# Changing a minibinder against an OsmC-like protein

The target is an OsmC-like protein from Alphaproteobacteria.

Target sequence: MTFDMPARHHFKITAKCPTHSRTDASARHHQVVIDEPEIRGGTDVAATPLETMLSSYLACLNVISHFIADEMGIRLDDMSMALDAEFDTGGVSTQSPATLPFPNLTLTVNVTSDANDTQLAQLQSDLYARCPVTVIFTQAGSNIDATWNVTKI

Starting binder, the first parent: QRNKTMTQTDTFITLLAAAVRELRKKGMSDAEIEAELERRTELPDDPSGNTQIYFDENGTGRKVPFNLPPEYKTEEGLRKLIRRVIKEEE

In silico complex, binder last:
């Protein structure tokens, strides 16, 4: 993919909030519905704010890894991911001073690829430098423990 | 088909090995390579639990975080690992 983009891009997102727990966000002509589980007073019709944020992190990893793979001339097929994000509730609660909300993230990536070990290591290193959500987590001090399970073509 | 699991440690070691090969092509001695790879690695102040090392694999200033076992997060542990990789790439 060839980019001829300005140095800065502006995302414009709006939302309507039909209830205290439901947010219907609009991005271009698409909608993302976000809610809360019933135990927290929501209607459980969609993922929570944090689940949605963590889901977008995985989506970012998928998009950027394929962009890098294209640059390197390697294939990434059949990508799937699992994430265990440890959340510290202290920042939401007033019981603790400033805390790190996601101290530990455990990520597993499964993918099929024709890349050799050096190419896979370079792709992973480049991904972690170029994925903006990864950078946000690591700059905040989050520990990311990532494992890639690669099936060779 | 072959299956391969790559942990962050596996990835870091693979990148060290690639850097050793590149630096040797530039005519660096083993001692010079060791010093350069140490310069490219930023160790945490506190090696416990939630800390990462940062590695500038290409010497360009772009640092990338790696979650490694605690034994590699000290000057002595990192030096031993680098020396091992340099020897293995002979």
């Amino acid at each position: 993919m060839t980019f001829d983009m300005p140095a800065r891009h502006h995302f414009k997102i709006t939302a309507k909030c039909p209830t205290h727990s439901r947010t219907d966000a609009s991005a271009r002509h698409h909608q993302v519905v976000i809610d809360e589980p019933e135990i927290r007073g929501g209607t459980d019709v969609a993922a929570t704010p944090l689940e949605t944020m963590l889901s977008s992190y995985l989506a970012c990893l998928n998009v950027i890894s394929h962009f890098i793979a294209d640059e390197m001339g390697i294939r990434l097929d059949d990508m799937s991911m699992a994430l265990d994000a440890e959340f510290d509730t202290g920042g939401v609660s007033t019981q603790s001073p400033a805390t790190l909300p996601f101290p530990n993230l455990t990520l597993t990536v499964n993918v099929t690829s024709d890349a050799n070990d050096t190419q896979l290591a370079q792709l992973q290193s480049d991904l972690y430098a170029r994925c903006p959500v990864t950078v946000i987590f690591t700059q905040a001090g989050s520990n990311i423990d990532a494992t890639w399970n690669v099936t060779k073509i | 088909q072959r299956n391969k699991t790559m942990t962050q440690t596996d990835t870091f070691i693979t990148l060290l090995a690639a850097a050793v090969r590149e630096l040797r092509k530039k005519g660096m001695s083993d001692a010079e390579i060791e010093a350069e790879l140490e310069r490219r690695t930023e160790l945490p102040d506190d090696p416990s639990g939630n800390t990462q090392i940062y590695f500038d694999e290409n010497g360009t200033g772009r640092k990338v975080p790696f979650n490694l076992p605690p034994e590699y997060k000290t000057e002595e542990g990192l030096r031993k690992l680098i020396r091992r990789v340099i020897k293995e790439e002979e």

Every structure and outcome here comes from computation, not from measurement.

## Mutant 1

Is T14I+D46L likely to gain or lose affinity for the target?

Prediction: Likely to gain affinity. In the binder's first helix, I14 keeps threonine's contacts with target T118 and A121 and also reaches D117. Binder loop position 46 has no lasting contact before or after. The larger nonpolar side chain at 14 plausibly fits better, though neither change is tested alone. This mutant becomes the parent.

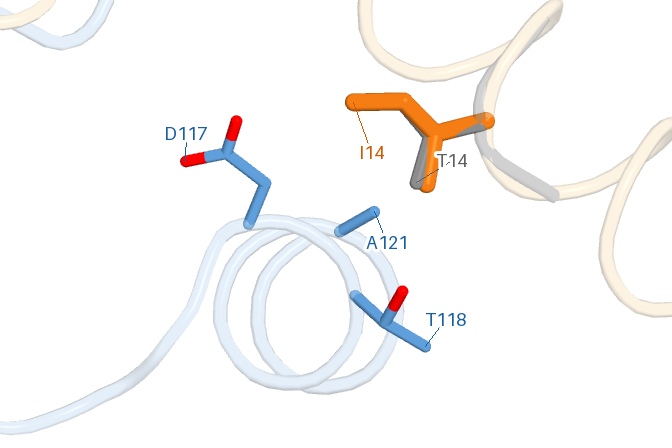
T14I beside target D117, T118 and A121, with the old side chain gray, the new one orange and target residues blue. In every panel, a dashed line is a polar contact in that particular model; a bond that most other predictions lack is treated as absent in the text.

## Mutant 2

Is binding enhanced by M6D?

Prediction: No, greatly diminished. M6, on the binder's first strand, rests against target L120 and A121 and forms a backbone hydrogen bond with W148. With aspartate, the binder cannot be placed reliably. A short, charged side chain probably suits this hydrophobic patch poorly. The parent stays.

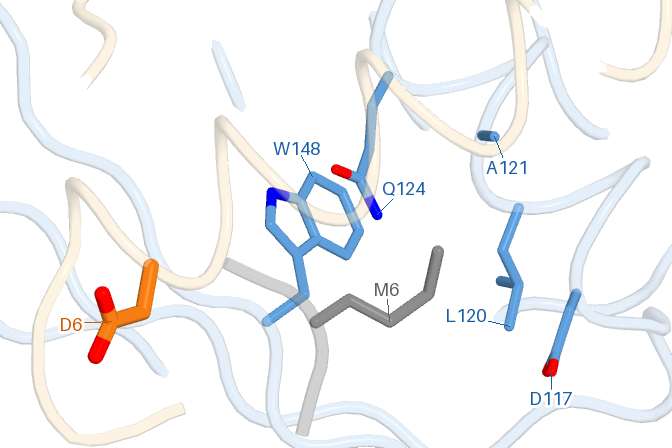
M6D overlaid on the parent's pose, with target D117, L120, A121, Q124 and W148.

## Mutant 3

After T11E, does the binder bind more or less avidly?

Prediction: Far less avidly, it seems. T11, in the binder's first helix, touches target A121 and hydrogen-bonds to Q124. The mutant yields no dependable complex, suggesting that glutamate is too long here or its charge too costly to bury. The change is dropped.

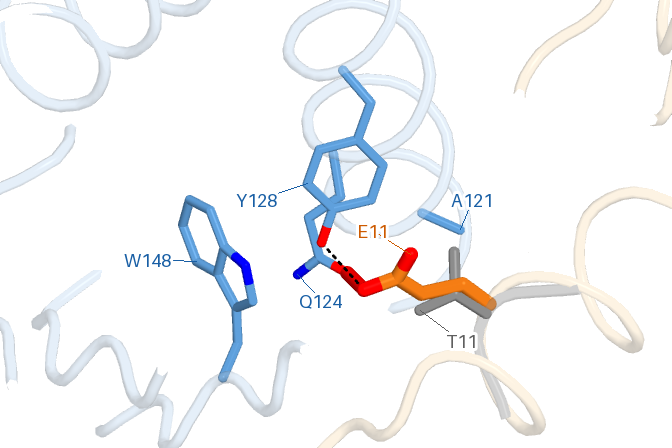
T11E with target A121, Q124, Y128 and W148.

## Mutant 4

Would you expect Q8V+T11Y to destabilise the complex?

Prediction: Yes, probably severely. In the parent's first helix, Q8 meets target A146, while T11 meets target A121 and Q124. No convincing arrangement emerges for the mutant. Tyrosine may crowd the space that threonine fits, but shortening residue 8 could also matter. Neither change is kept.

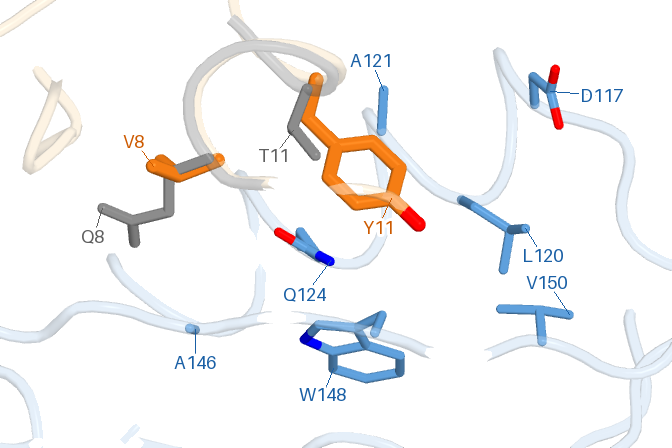
Q8V+T11Y with target D117, L120, A121, Q124, A146, W148 and V150.

## Mutant 5

Is M6I+L15Y likely to gain or lose affinity?

Prediction: Likely to lose a great deal. Binder M6 covers target L120 and A121, and binder L15, in the first helix, lies against target A121 and Q122. The mutant's placement is uncertain. Branched isoleucine may lack methionine's flexible reach, or tyrosine may be too bulky. The parent stands.

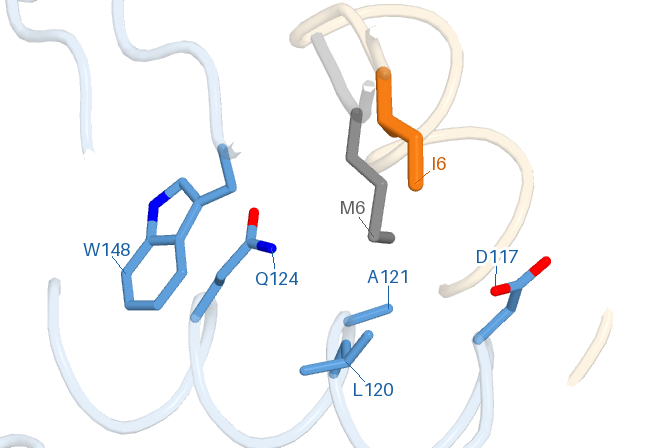
M6I overlaid on the parent's pose, with target D117, L120, A121, Q124 and W148.

## Mutant 6

Does K4D+L15V enhance binding?

Prediction: No, it is sharply diminished. K4, on the binder's first strand, forms a salt bridge with target D117 and a backbone hydrogen bond with V150. The mutant has no trustworthy binding geometry. Aspartate could repel target D117, while the shorter valine might fall short of A121 and Q122. Both changes are discarded.

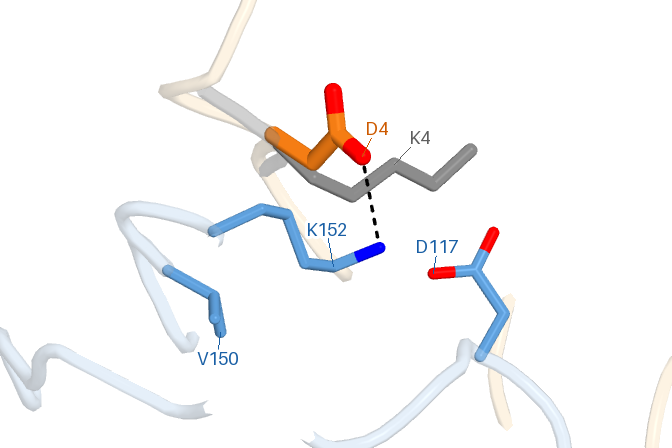
K4D with target D117, V150 and K152.

## Mutant 7

After M6L+Q8W+Q52D+F66Q, is binding more or less avid?

Prediction: Much less avid, apparently. In the parent, M6 contacts target L120 and A121, Q8 contacts target A146, loop residue Q52 meets target N143, and F66, on the third strand, grazes target S125. The mutant cannot be positioned with confidence. Losing methionine is again a suspect, as is the bulky tryptophan, but the four effects cannot be separated. The parent remains.

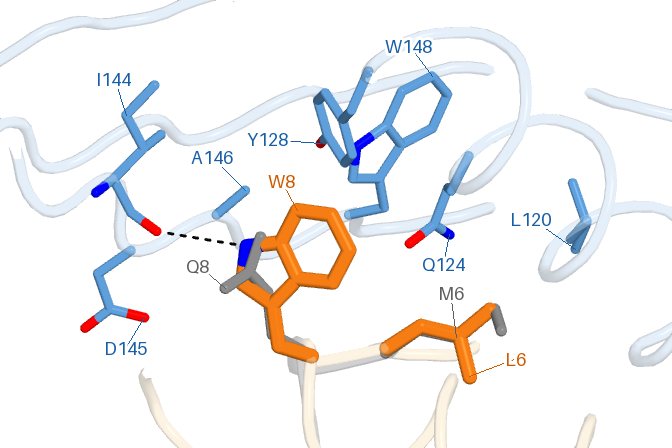
M6L+Q8W with target L120, Q124, Y128, I144, D145, A146 and W148.

## Mutant 8

Would you expect K4I+E57R to destabilise the complex?

Prediction: No, it is likely stabilised. Binder I4 gives up the salt bridge to target D117 but keeps the backbone bond to V150 and nestles against V150 and K152. Binder loop residue 57 trades a hydrogen bond with target S125 for contact with Q122 and a salt bridge to D126. Either the strand-friendly isoleucine or the new charge pair could explain the gain. This is the new parent.

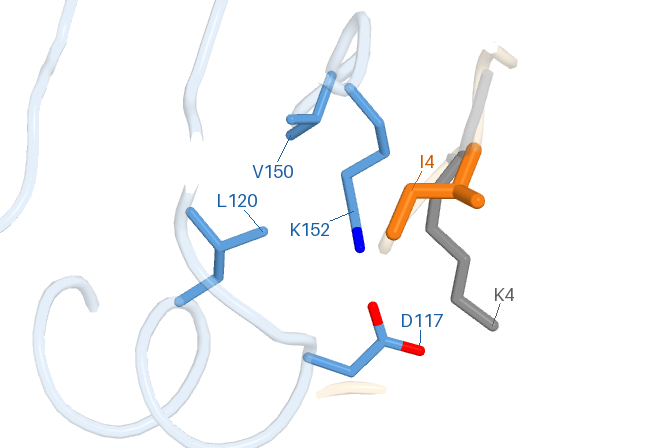
K4I with target D117, L120, V150 and K152.

## Mutant 9

Should A18D gain or lose affinity?

Prediction: It is likely to gain. In the binder's first helix, A18 only brushes target T118. Aspartate sits against T118 and hydrogen-bonds to target Q122, so the benefit probably comes from reaching polar neighbours that alanine cannot engage. The change is carried forward.

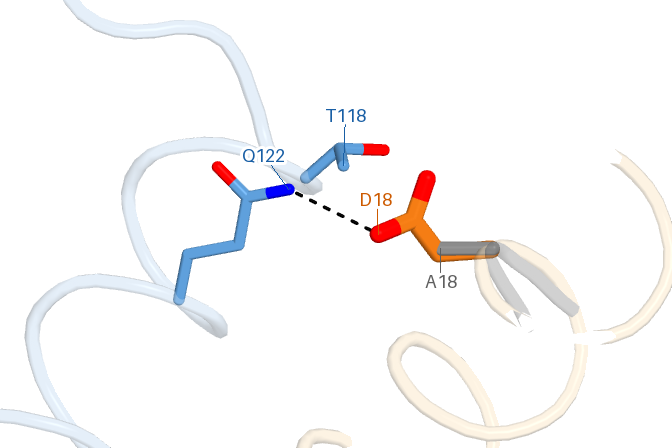
A18D with target T118 and Q122.

## Mutant 10

Is binding enhanced by R2H+R62E?

Prediction: No, essentially unaltered. On the binder's first strand, H2 keeps the backbone bond and packing with target K152 while removing a close pairing of positive charges. Binder loop residue 62 touches target A129 with either charge. Neither charge seems decisive, unless the effects cancel. The parent is retained.

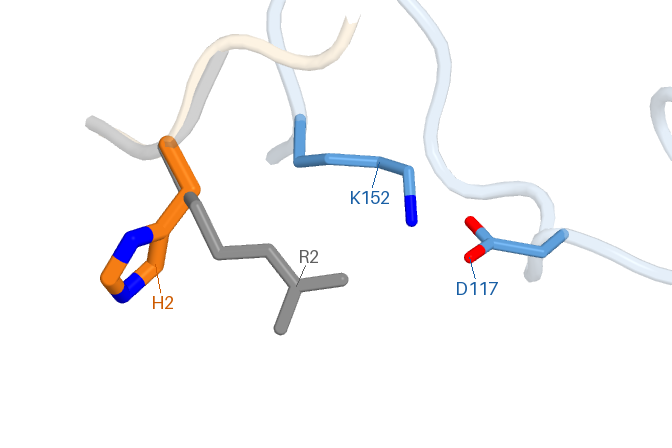
R2H with target D117 and K152.

## Mutant 11

After I4P+L15S+D18R+R57K, does the binder bind more or less avidly?

Prediction: Far less avidly, it seems. The parent's I4 bonds to the backbone of target V150, its L15, D18 and R57 all contact target Q122, and R57 pairs with target D126. No reliable complex emerges for the mutant. Proline lacks the amide hydrogen used in strand pairing and serine offers little nonpolar surface, though any of the four could contribute. None is kept.

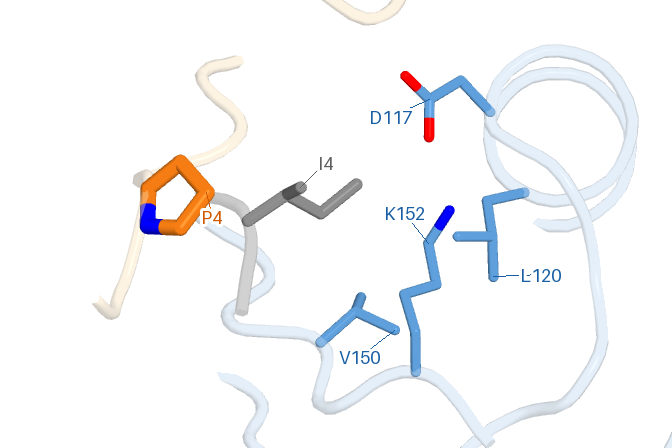
I4P overlaid on the parent's pose, with target D117, L120, V150 and K152.

## Mutant 12

Would you expect Q1Y+Q52W to destabilise the complex?

Prediction: Yes, it is likely much less stable. At the binder's tip, Y1 loses glutamine's contact with target T151. Binder W52 still meets target N143, adds T138 and I144, and hydrogen-bonds to the backbone of S142. These contacts do not explain so large a loss. The parent stays.

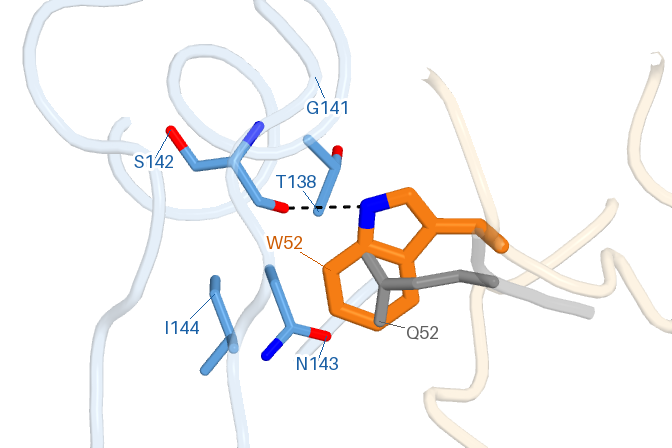
Q52W with target T138, G141, S142, N143 and I144.

## Mutant 13

Is T11V+E22K+L46G+N50K likely to gain or lose affinity?

Prediction: Likely to gain. Binder V11 keeps contact with target A121 but loses Q124, hydrogen bond included. Further along that helix, K22 just reaches target Q122. In the binder's loops, residue 46 still has no steady contact, and K50 loses a faint one with target N143. Valine, close to threonine in size, may fit where glutamate and tyrosine seemingly do not, but the contacts leave the gain unexplained. All four changes enter the parent.

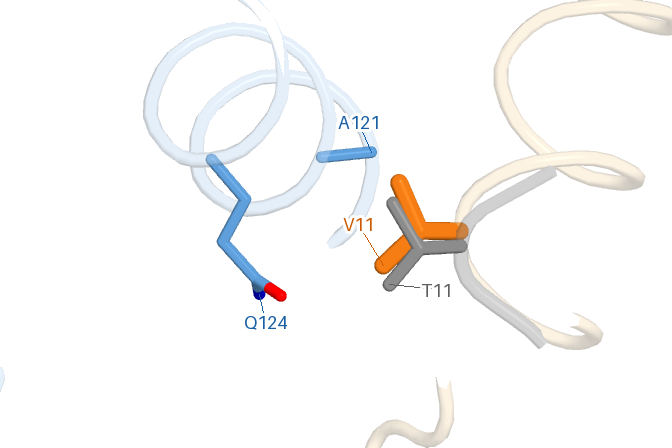
T11V with target A121 and Q124.

## Mutant 14

Does D30S enhance binding?

Prediction: No, it is essentially unaltered. Position 30, in the binder's second helix, makes no lasting target contact with either side chain, which probably explains the indifference. The parent keeps D30.

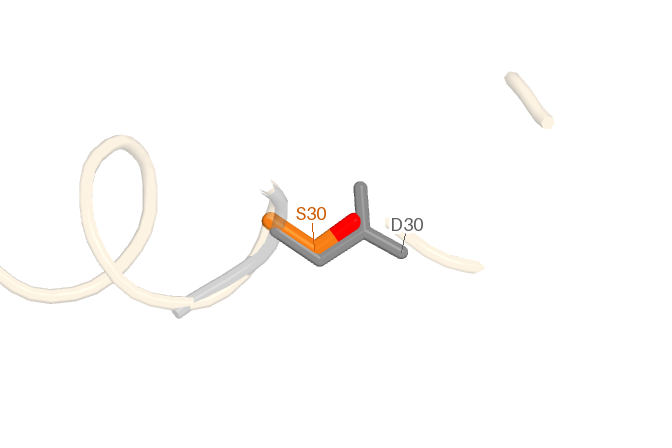
D30S, with no target residue near enough to draw.

## Mutant 15

After Q1M+N3L, is binding more or less avid?

Prediction: Apparently neither; binding looks unchanged. Binder M1 keeps contact with target T151 and adds I153. On the binder's first strand, L3 exchanges a hydrogen bond to target T151 for packing against N149 and V150. The gains and losses may offset each other. The parent stands.

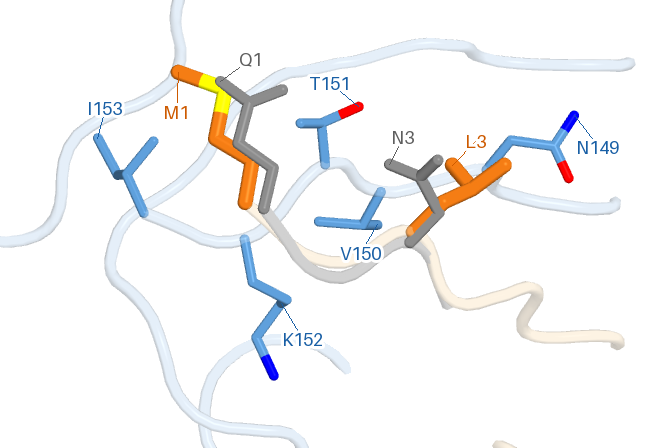
Q1M+N3L with target N149, V150, T151, K152 and I153.

## Mutant 16

Would you expect N3L+K63P to destabilise the complex?

Prediction: No, it is likely stabilised. Binder L3 again swaps the bond to target T151 for contact with N149 and V150. Binder loop position 63 has no steady contact before or after, but binder Q52 gains a hydrogen bond to target N143. Comparison with mutant 15 hints that proline helps, perhaps by stiffening the loop, although neither change is tested alone. Both are kept.

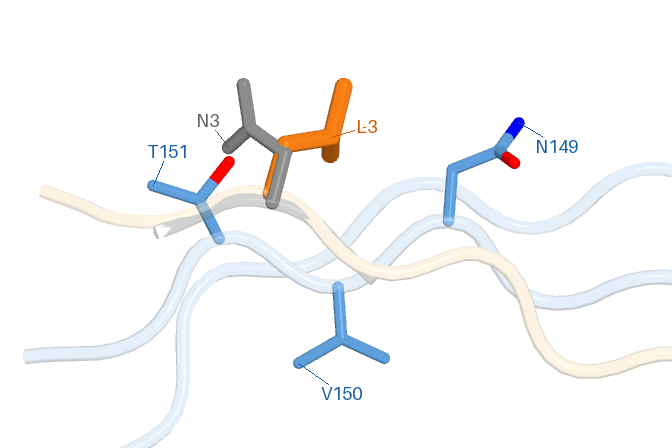
N3L with target N149, V150 and T151.

## What the target wants

Mutant 16 is the best design overall, predicted to bind far better than the start.

Final sequence: QRLITMTQTDVFIILLADAVRKLRKKGMSDAEIEAELERRTELPDGPSGKTQIYFDRNGTGRPVPFNLPPEYKTEEGLRKLIRRVIKEEE

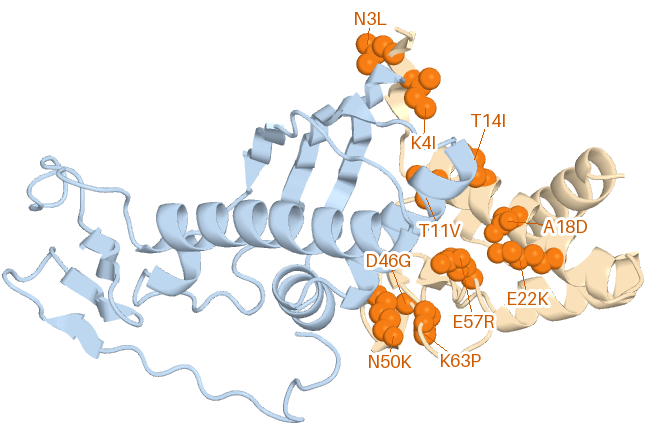
The final complex, with the target pale blue, the binder pale orange and side chains that differ from the start as orange spheres.

The predictions favor a binder strand whose residues 2, 4 and 6 pair with the backbone of target K152, V150 and W148. Methionine at 6 covers target L120 and A121, and nonpolar residues suit binder positions 3 and 4.

In the binder's first helix, they favor a small, uncharged residue at 11, aliphatic I14 and L15 around target A121, and aspartate at 18 to hydrogen-bond with target Q122. From the binder's loops, R57 pairs with target D126 and Q52 bonds to target N143. Among the gains, only A18D is isolated.

The predictions argue most directly against acidic residues at binder positions 6 and 11. Less certainly, since these changes come in groups, they disfavor proline or aspartate at 4, other replacements of M6 or L15, and large aromatics at 1, 8, 11 or 52, even where a ring adds contacts.